# Substitutions in a nanobody against a DUF1364 protein

The surface this nanobody covers lies on a DUF1364 domain-containing protein from Pseudomonadota. It combines a loop bearing glutamine, proline, arginine and histidine with helical stretches of charged and aromatic side chains. All structures and binding effects here are computed estimates, untested by experiment.

Target: MTDLRKLARGQPCQLRLPGICNHDNETTVLAHVKAGWCGSSKPPDICGIWMCSNCHDVFDGRRYSEYSRTELDAEALRALTQQLVWYVRHGVVRW

Starting nanobody: QVQLQESGGGLVQAGGSLRLSCAASGSISILDWMGWYRQAPGKEREQVAGITSSGRIGYADSVKGRFTISRDNDTVYLQMNSLKPEDTAVYYCAADDFSPFSPLLFKSYWGQGTQVTVSS

Predicted complex (target, then binder):
């Protein structure tokens, strides 16, 4: 069973928010995306994005930015699709 | 493969202006993101401004209203107005290229840096 949280280590930030991103791969974690997810349970790790610490804080609302939720979710959609392609090409997800 | 070359740095009086430019060359497809970072002695590197291939722009709070980023294909510019001594730093150009077949999803490129010094 592949540990998706371990795979996030060292990866470049997928949000890469202009004016926010630190481009420090050492800070990258798997950040869970809650768009379309309800209740108290966390989304599965496959619904996670590799985010640097700065982008993660903004995305989760711990740090103020002028990015709207709609803008953040659009970048998350792009990031998820790019990561999914990478997962398939590297044998993490079978297709 | 991709080289980034900064120019336009230098010494300037407080309140003055400088324009930095950064040209990407080499084996380039389409760079997803270009931008500027700065690092002053004893401080962490911080993103000053970024611009995506789709035209999304963002700035650090410390430079909003004073700095303007723009992009013409694979060249990025930073117009720096109303400069303060606190803006003194080495400024680095950076760019990201999408690399889905490599162990890292994006390949990041960095320039050598250009010194900006703002005297009081």
């Amino acid at each position: 069973m592949t540990d998706l949280r371990k795979l996030a280590r060292g990866q470049p930030c997928q949000l890469r928010l202009p004016g926010i991103c630190n481009h420090d791969n050492e800070t990258t974690v798997l950040a869970h995306v809650k768009a379309g997810w309800c209740g108290s349970s966390k989304p599965p790790d496959i619904c996670g994005i590799w985010m640097c610490s700065n982008c993660h804080d903004v995305f989760d609302g711990r740090r103020y930015s002028e990015y709207s939720r709609t803008e953040l979710d659009a970048e998350a959609l792009r990031a998820l699709t790019q990561q999914l392609v990478w997962y398939v090409r590297h044998g993490v997800v079978r297709w | 493969q991709v080289q980034l070359q900064e120019s336009g740095g230098g010494l300037v009086q407080a309140g003055g202006s400088l324009r930095l430019s950064c040209a990407a060359s080499g084996s380039i497809s389409i760079l997803d993101w270009m931008g500027w970072y700065r690092q002053a002695p004893g401080k962490e590197r911080e993103q000053v401004a970024g611009i995506t291939s789709s035209g999304r722009i963002g700035y650090a709070d410390s430079v909003k209203g004073r700095f303007t980023i723009s992009r013409d294909n694979d060249t990025v510019y930073l117009q720096m107005n109303s400069l303060k001594p606190e803006d003194t730093a080495v400024y680095y150009c950076a760019a990201d290229d999408f690399s889905p077949f490599s162990p890292l999803l994006f390949k990041s490129y960095w320039g050598q840096g250009t010194q900006v010094t703002v005297s009081s």

Numbering is sequential along each chain, with no antibody scheme applied. Each step alters the baseline, the best nanobody so far.

## G58L/L105H

Binder G58 in CDR2 grazes target P18, G19 and Y67. L105 in CDR3 nestles among target Q14, W50, Q82, Q83 and W86, its backbone hydrogen-bonding to Q11. Predicted affinity falls sharply, and no reliable pose emerges. Polar histidine may suit leucine's niche poorly, though added bulk at 58 could also be responsible.

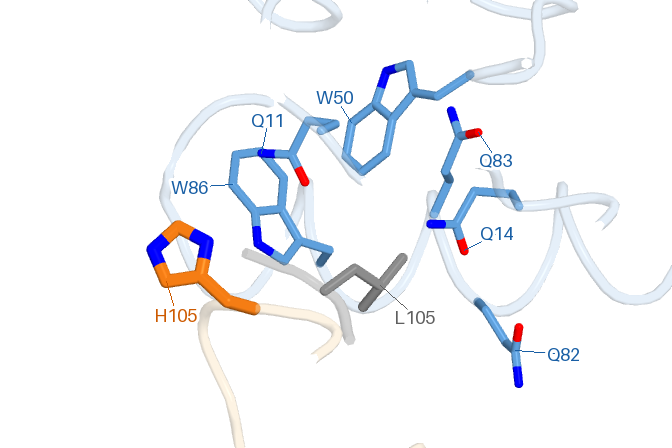
L105H overlaid on the earlier pose near target Q14, W50 and W86, with the old side chain gray, the new one orange and target residues blue. These views use one predicted model apiece and draw its polar contacts as dashes; the description keeps to bonds found in a majority of the models.

## D32E/F98L

In CDR1, D32 forms a salt bridge with target R16, while F98 in CDR3 rests against target Q82. The pair outperforms the baseline in silico and is kept. E32 retains the bridge and adds a hydrogen bond to Q82, plausibly through its longer reach, while L98 only brushes Q82.

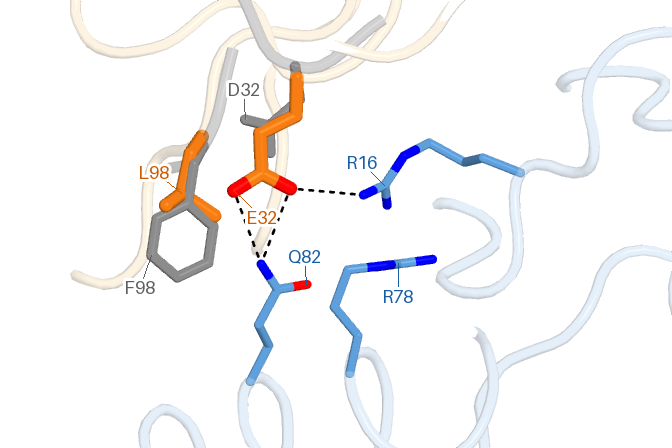
D32E/F98L beside target R16, R78 and Q82.

## F101V/P103Y

Within CDR3, F101 lies against target R89, and the P103 backbone hydrogen-bonds to target Q11. By the model, this variant is far less likely to bind. Its placement is uncertain, but losing proline's rigidity may unsettle the loop.

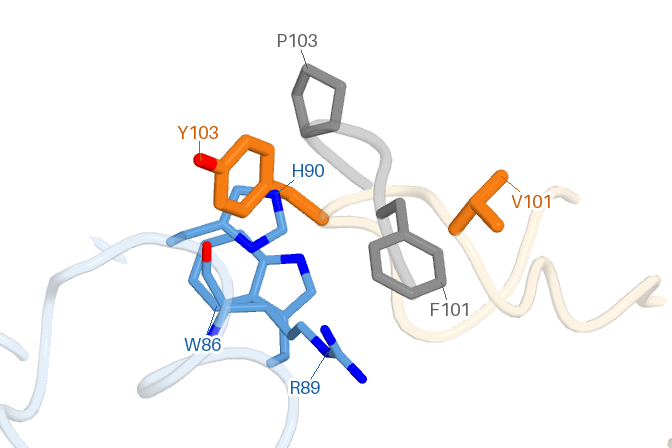
F101V/P103Y overlaid on the earlier pose near target W86, R89 and H90.

## F101D

The same phenylalanine, against target R89, now changes alone. Predicted affinity increases, and D101 joins the baseline. It forms a salt bridge with R89 and a backbone hydrogen bond to target H90, suggesting that an opposite charge suits this arginine better than a ring does.

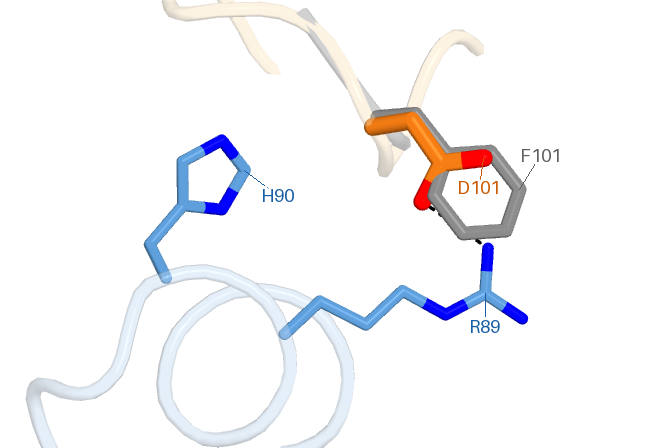
F101D with target R89 and H90.

## S54D/P100L

S54 in CDR2 has no lasting target contact, and P100 in CDR3 touches target R89. The variant underperforms in silico. D54 remains unengaged, while L100 spreads across target V85, W86 and R89. Changes elsewhere may outweigh that gain: binder R56 loses packing with target Y67 and E71 and approaches the like-charged R78.

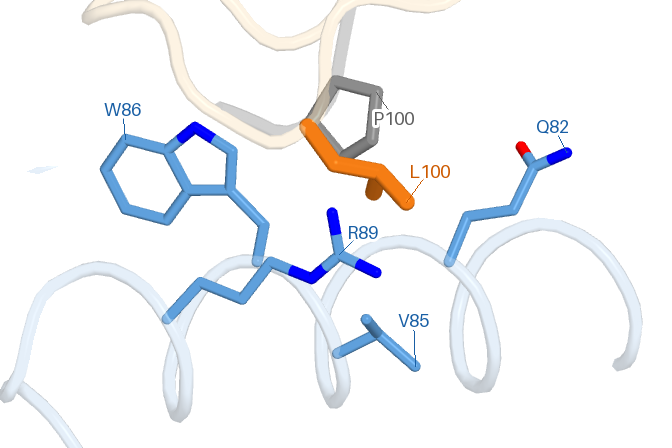
P100L among target Q82, V85, W86 and R89.

## P100Y/F106G

P100 again starts against target R89, while F106 in CDR3 covers target P12, Q14, R16 and Q82. Predicted affinity rises, so both substitutions carry forward. Y100 spans target Q82, V85, W86 and R89, with a backbone hydrogen bond to H90. G106 scarcely reaches P12, and binder D96 loses its R16 salt bridge, but the L105 backbone gains a bond to target Q14. Broader helix coverage and a more pliable loop may both contribute.

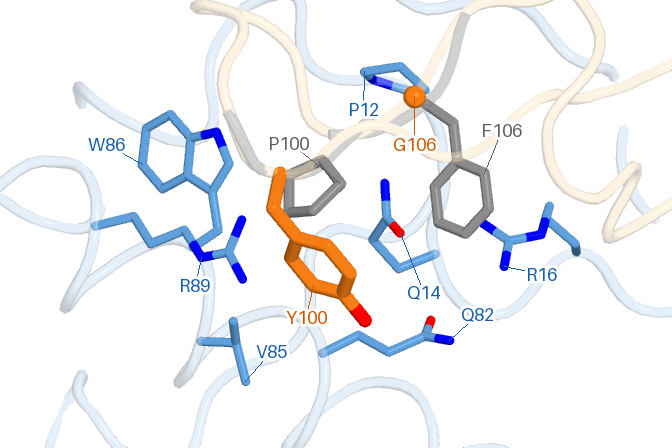
P100Y/F106G with target P12, Q14, R16, V85, W86 and R89.

## S102V/L105I

The backbone of S102 in CDR3 hydrogen-bonds to target W86 and H90, and L105 occupies its niche by target W50. Predicted affinity drops steeply, leaving no dependable pose. Both new side chains branch close to the backbone, which could distort the loop.

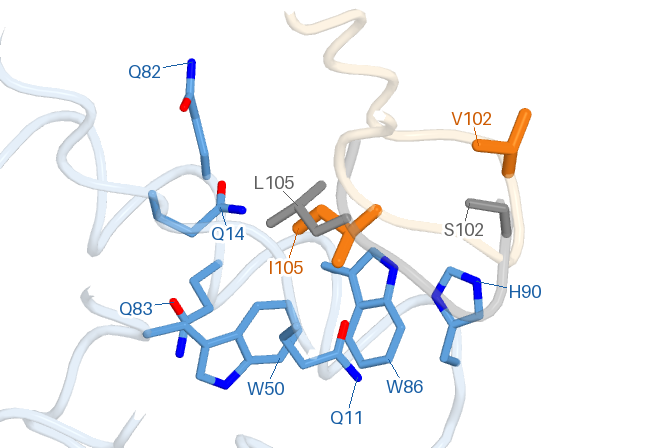
S102V/L105I near target Q14, W50, W86 and H90.

## G50R/Y59H

Binder G50 and Y59, both in CDR2, lightly touch target P18 and G19. The variant underperforms badly in silico and cannot be placed with confidence. Arginine may be too large for the space glycine leaves, though Y59H is not tested separately.

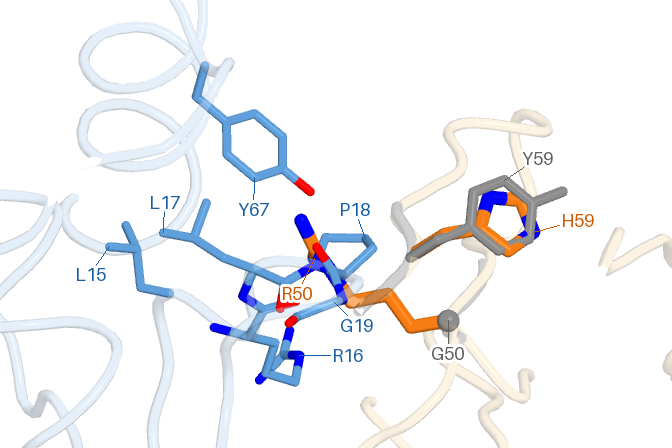
G50R/Y59H overlaid on the earlier pose near target R16, P18, G19 and Y67.

## D97T/S108T

In CDR3, D97 makes no persistent target contact, and S108 skims target H23. The model rates this pair more likely to bind, and it becomes the baseline. T97 stays unengaged, while T108 settles against H23, perhaps helped by its extra methyl group. Binder Y37 gains a hydrogen bond to the H23 backbone, and L98 now leans on target Q82.

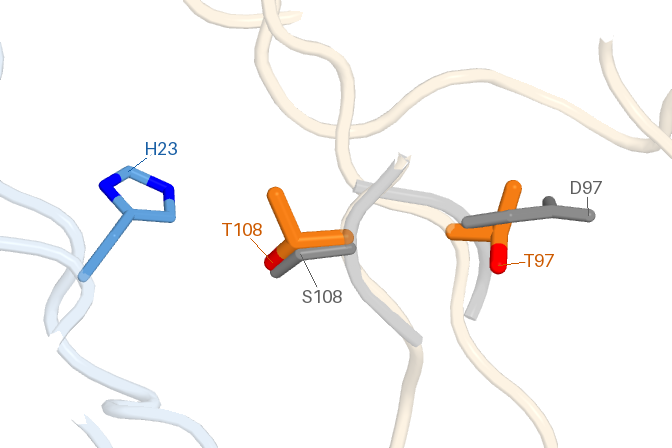
D97T/S108T with target H23.

## G50D

Binder G50 sits at the edge of target P18 and G19. Predicted affinity decreases greatly. D50 presses against P18, while binder Y37 loses contact with target N22 and its hydrogen bonds to the C21 and H23 backbones. As with arginine, a side chain here seems to crowd the target loop.

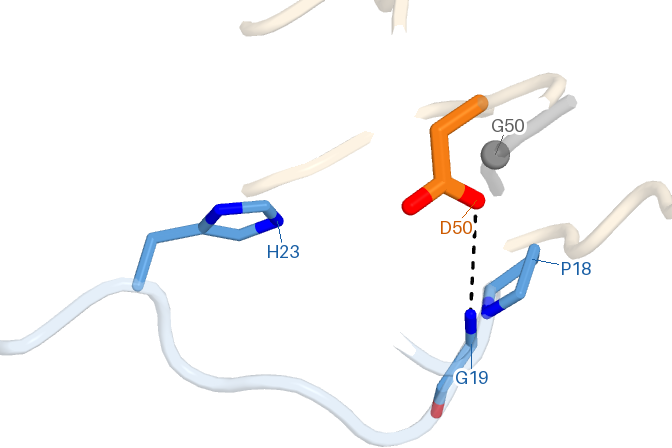
G50D beside target P18, G19 and H23.

## W33I

W33 in CDR1 lies against target R16 and H23. The substitution makes binding much less likely, by the model. I33 reaches only R16, the salt bridge from binder E32 disappears, and binder Y37 loses its hold on target C21 and N22. The broad indole probably supports these neighboring contacts.

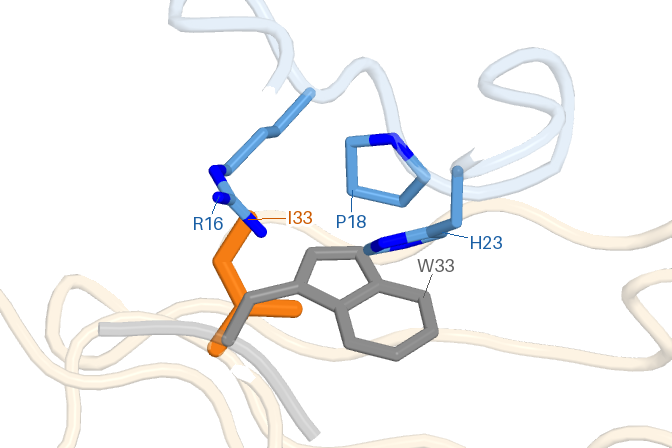
W33I with target R16, P18 and H23.

## I30S/G106F

I30 in CDR1 has no stable target contact, and G106 just reaches target P12. Predicted affinity falls. S30 stays unengaged, while F106 regains target P12, Q14 and R16. Binder D96 recovers its R16 salt bridge, but E32 and W33 lose their interactions with that arginine, so the ring may disturb a better arrangement.

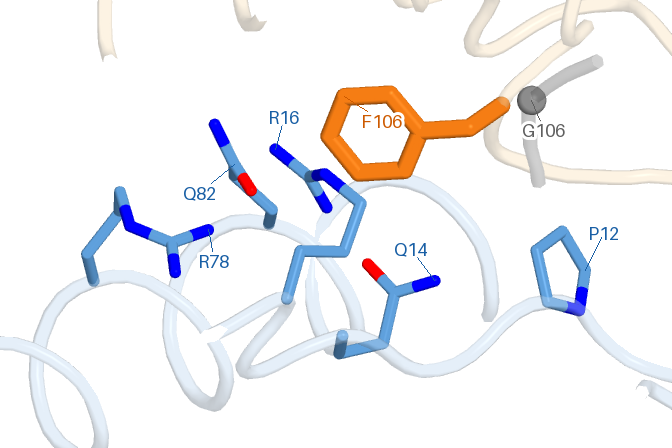
G106F near target P12, Q14 and R16.

## I51M/T108I

I51 in CDR2 brushes target P18, and T108 rests on target H23. This pair underperforms the baseline in silico. Both replacements keep those contacts, but binder W110 loses H23, and Y37 loses its bond to the H23 backbone. Isoleucine may be too bulky here, although M51 could share the responsibility.

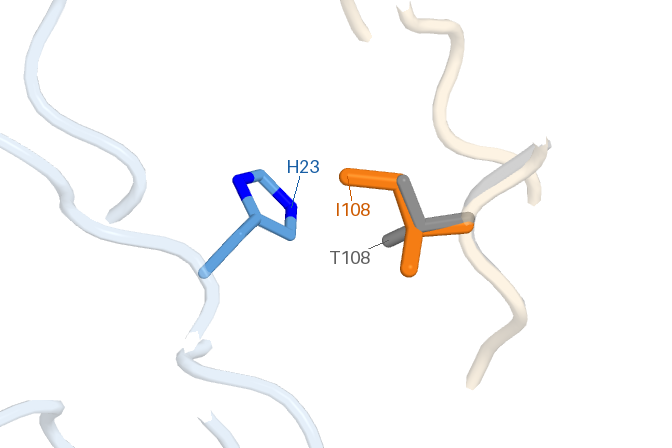
T108I beside target H23.

## Y100F/G106Y

Y100 covers target Q82, V85, W86 and R89, whereas G106 has only marginal contact with target P12. Predicted affinity decreases markedly. F100 loses W86. Y106 meets target P12, Q14 and R16 and hydrogen-bonds to Q82, yet binder E32 and W33 again lose R16. The repeat suggests that a ring at 106 competes with them.

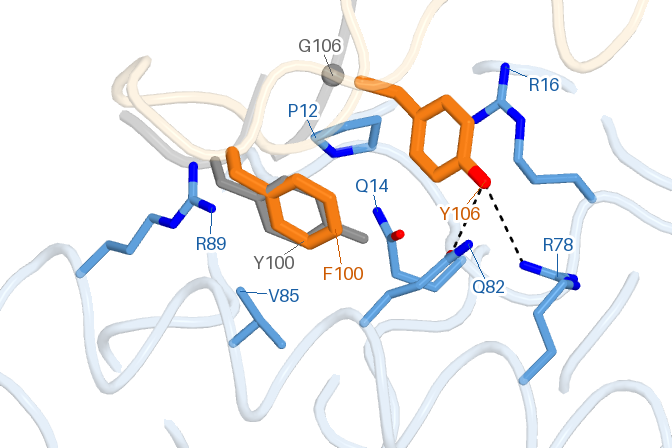
Y100F/G106Y with target P12, Q14, R16, Q82, V85 and R89.

## G58N/L105Q

G58 borders target P18, G19 and Y67, and L105 sits against target W50 and W86. The model finds binding far less likely and offers no trustworthy pose. Burying a polar amide beside tryptophans may be costly, though the effect of N58 cannot be separated.

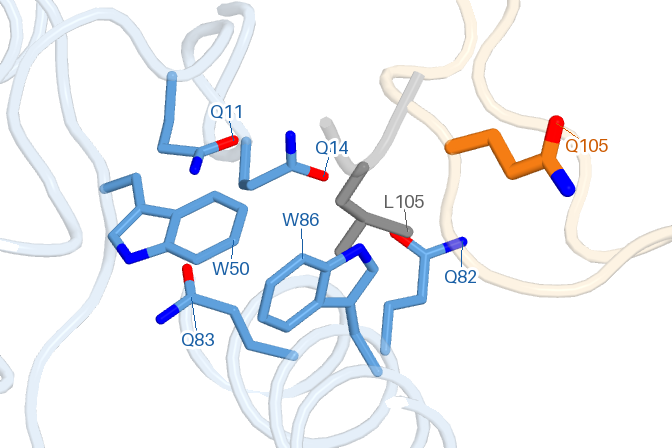
L105Q overlaid on the earlier pose near target Q14, W50 and W86.

## E32D/L105P

E32 forms a salt bridge with target R16, while the L105 backbone hydrogen-bonds to target Q11 and Q14. In silico, the variant underperforms by a wide margin. D32 keeps the bridge, but P105 gives up leucine's contacts and touches R16 instead. Proline lacks a backbone NH and restricts loop shape, which likely contributes.

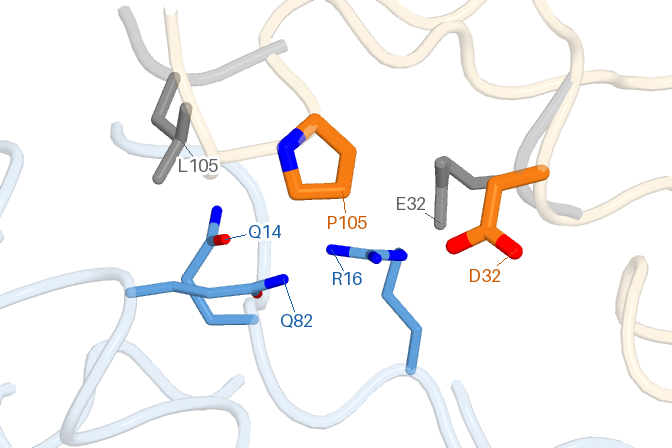
E32D/L105P near target Q14, R16 and Q82, with the old binder overlaid on the new pose.

## G58K/L105R

G58 lies lightly on target P18, G19 and Y67, and L105 fills the space by target W50 and W86. Predicted affinity plunges, with no credible pose. A long, charged arginine probably fits leucine's niche poorly, and lysine at 58 may add crowding.

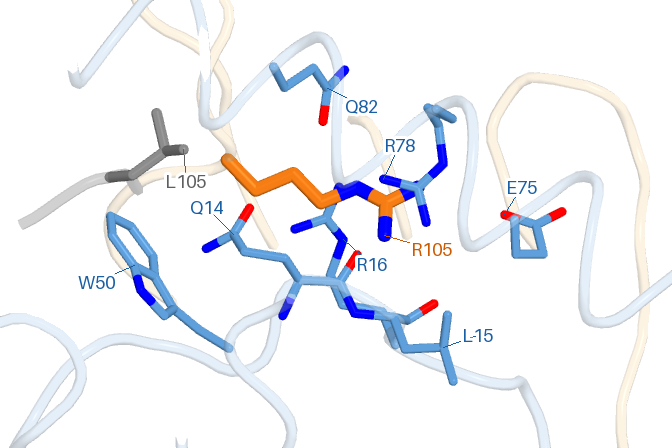
L105R overlaid on the earlier pose near target Q14, R16, W50 and R78.

## What the target wants from a binder

The best design carries D32E/D97T/F98L/P100Y/F101D/F106G/S108T. It far outperforms the start in silico, with a confidently modeled interface.

Final nanobody: QVQLQESGGGLVQAGGSLRLSCAASGSISILEWMGWYRQAPGKEREQVAGITSSGRIGYADSVKGRFTISRDNDTVYLQMNSLKPEDTAVYYCAADTLSYDSPLLGKTYWGQGTQVTVSS

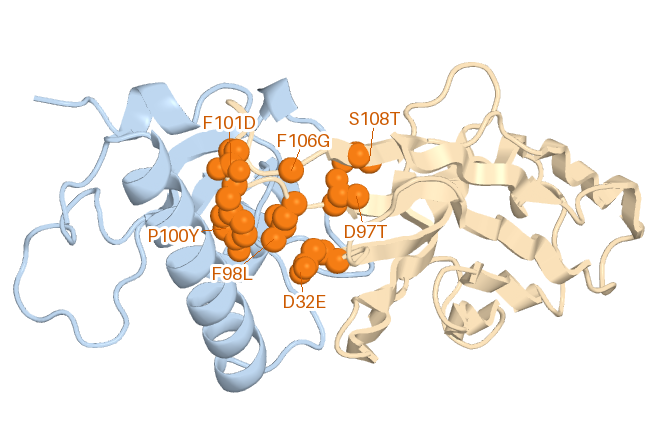
The final complex, with the target pale blue, the binder pale orange and side chains that differ from the start as orange spheres.

The predictions favor acidic binder residues facing target arginines: E32 at R16 and D101 at R89. They also favor tyrosine at 100 across the target helix, and leucine at 105 beside target W50 and W86. Every replacement of L105 fares far worse in the model, though always with a second substitution.

Around target H23, the preferred arrangement is a broad W33, a hydrogen-bonding Y37 and a compact T108, with W110 alongside. Binder R56 and K64, never varied, supply salt bridges to target E71 and E75 and to E66, respectively.

The predictions argue against charged side chains at binder position 50, a smaller residue at 33 and, more tentatively, rings at 106 or bulk at 58. Added contacts appear useful only when they leave the network around target R16 and C21 to H23 largely intact.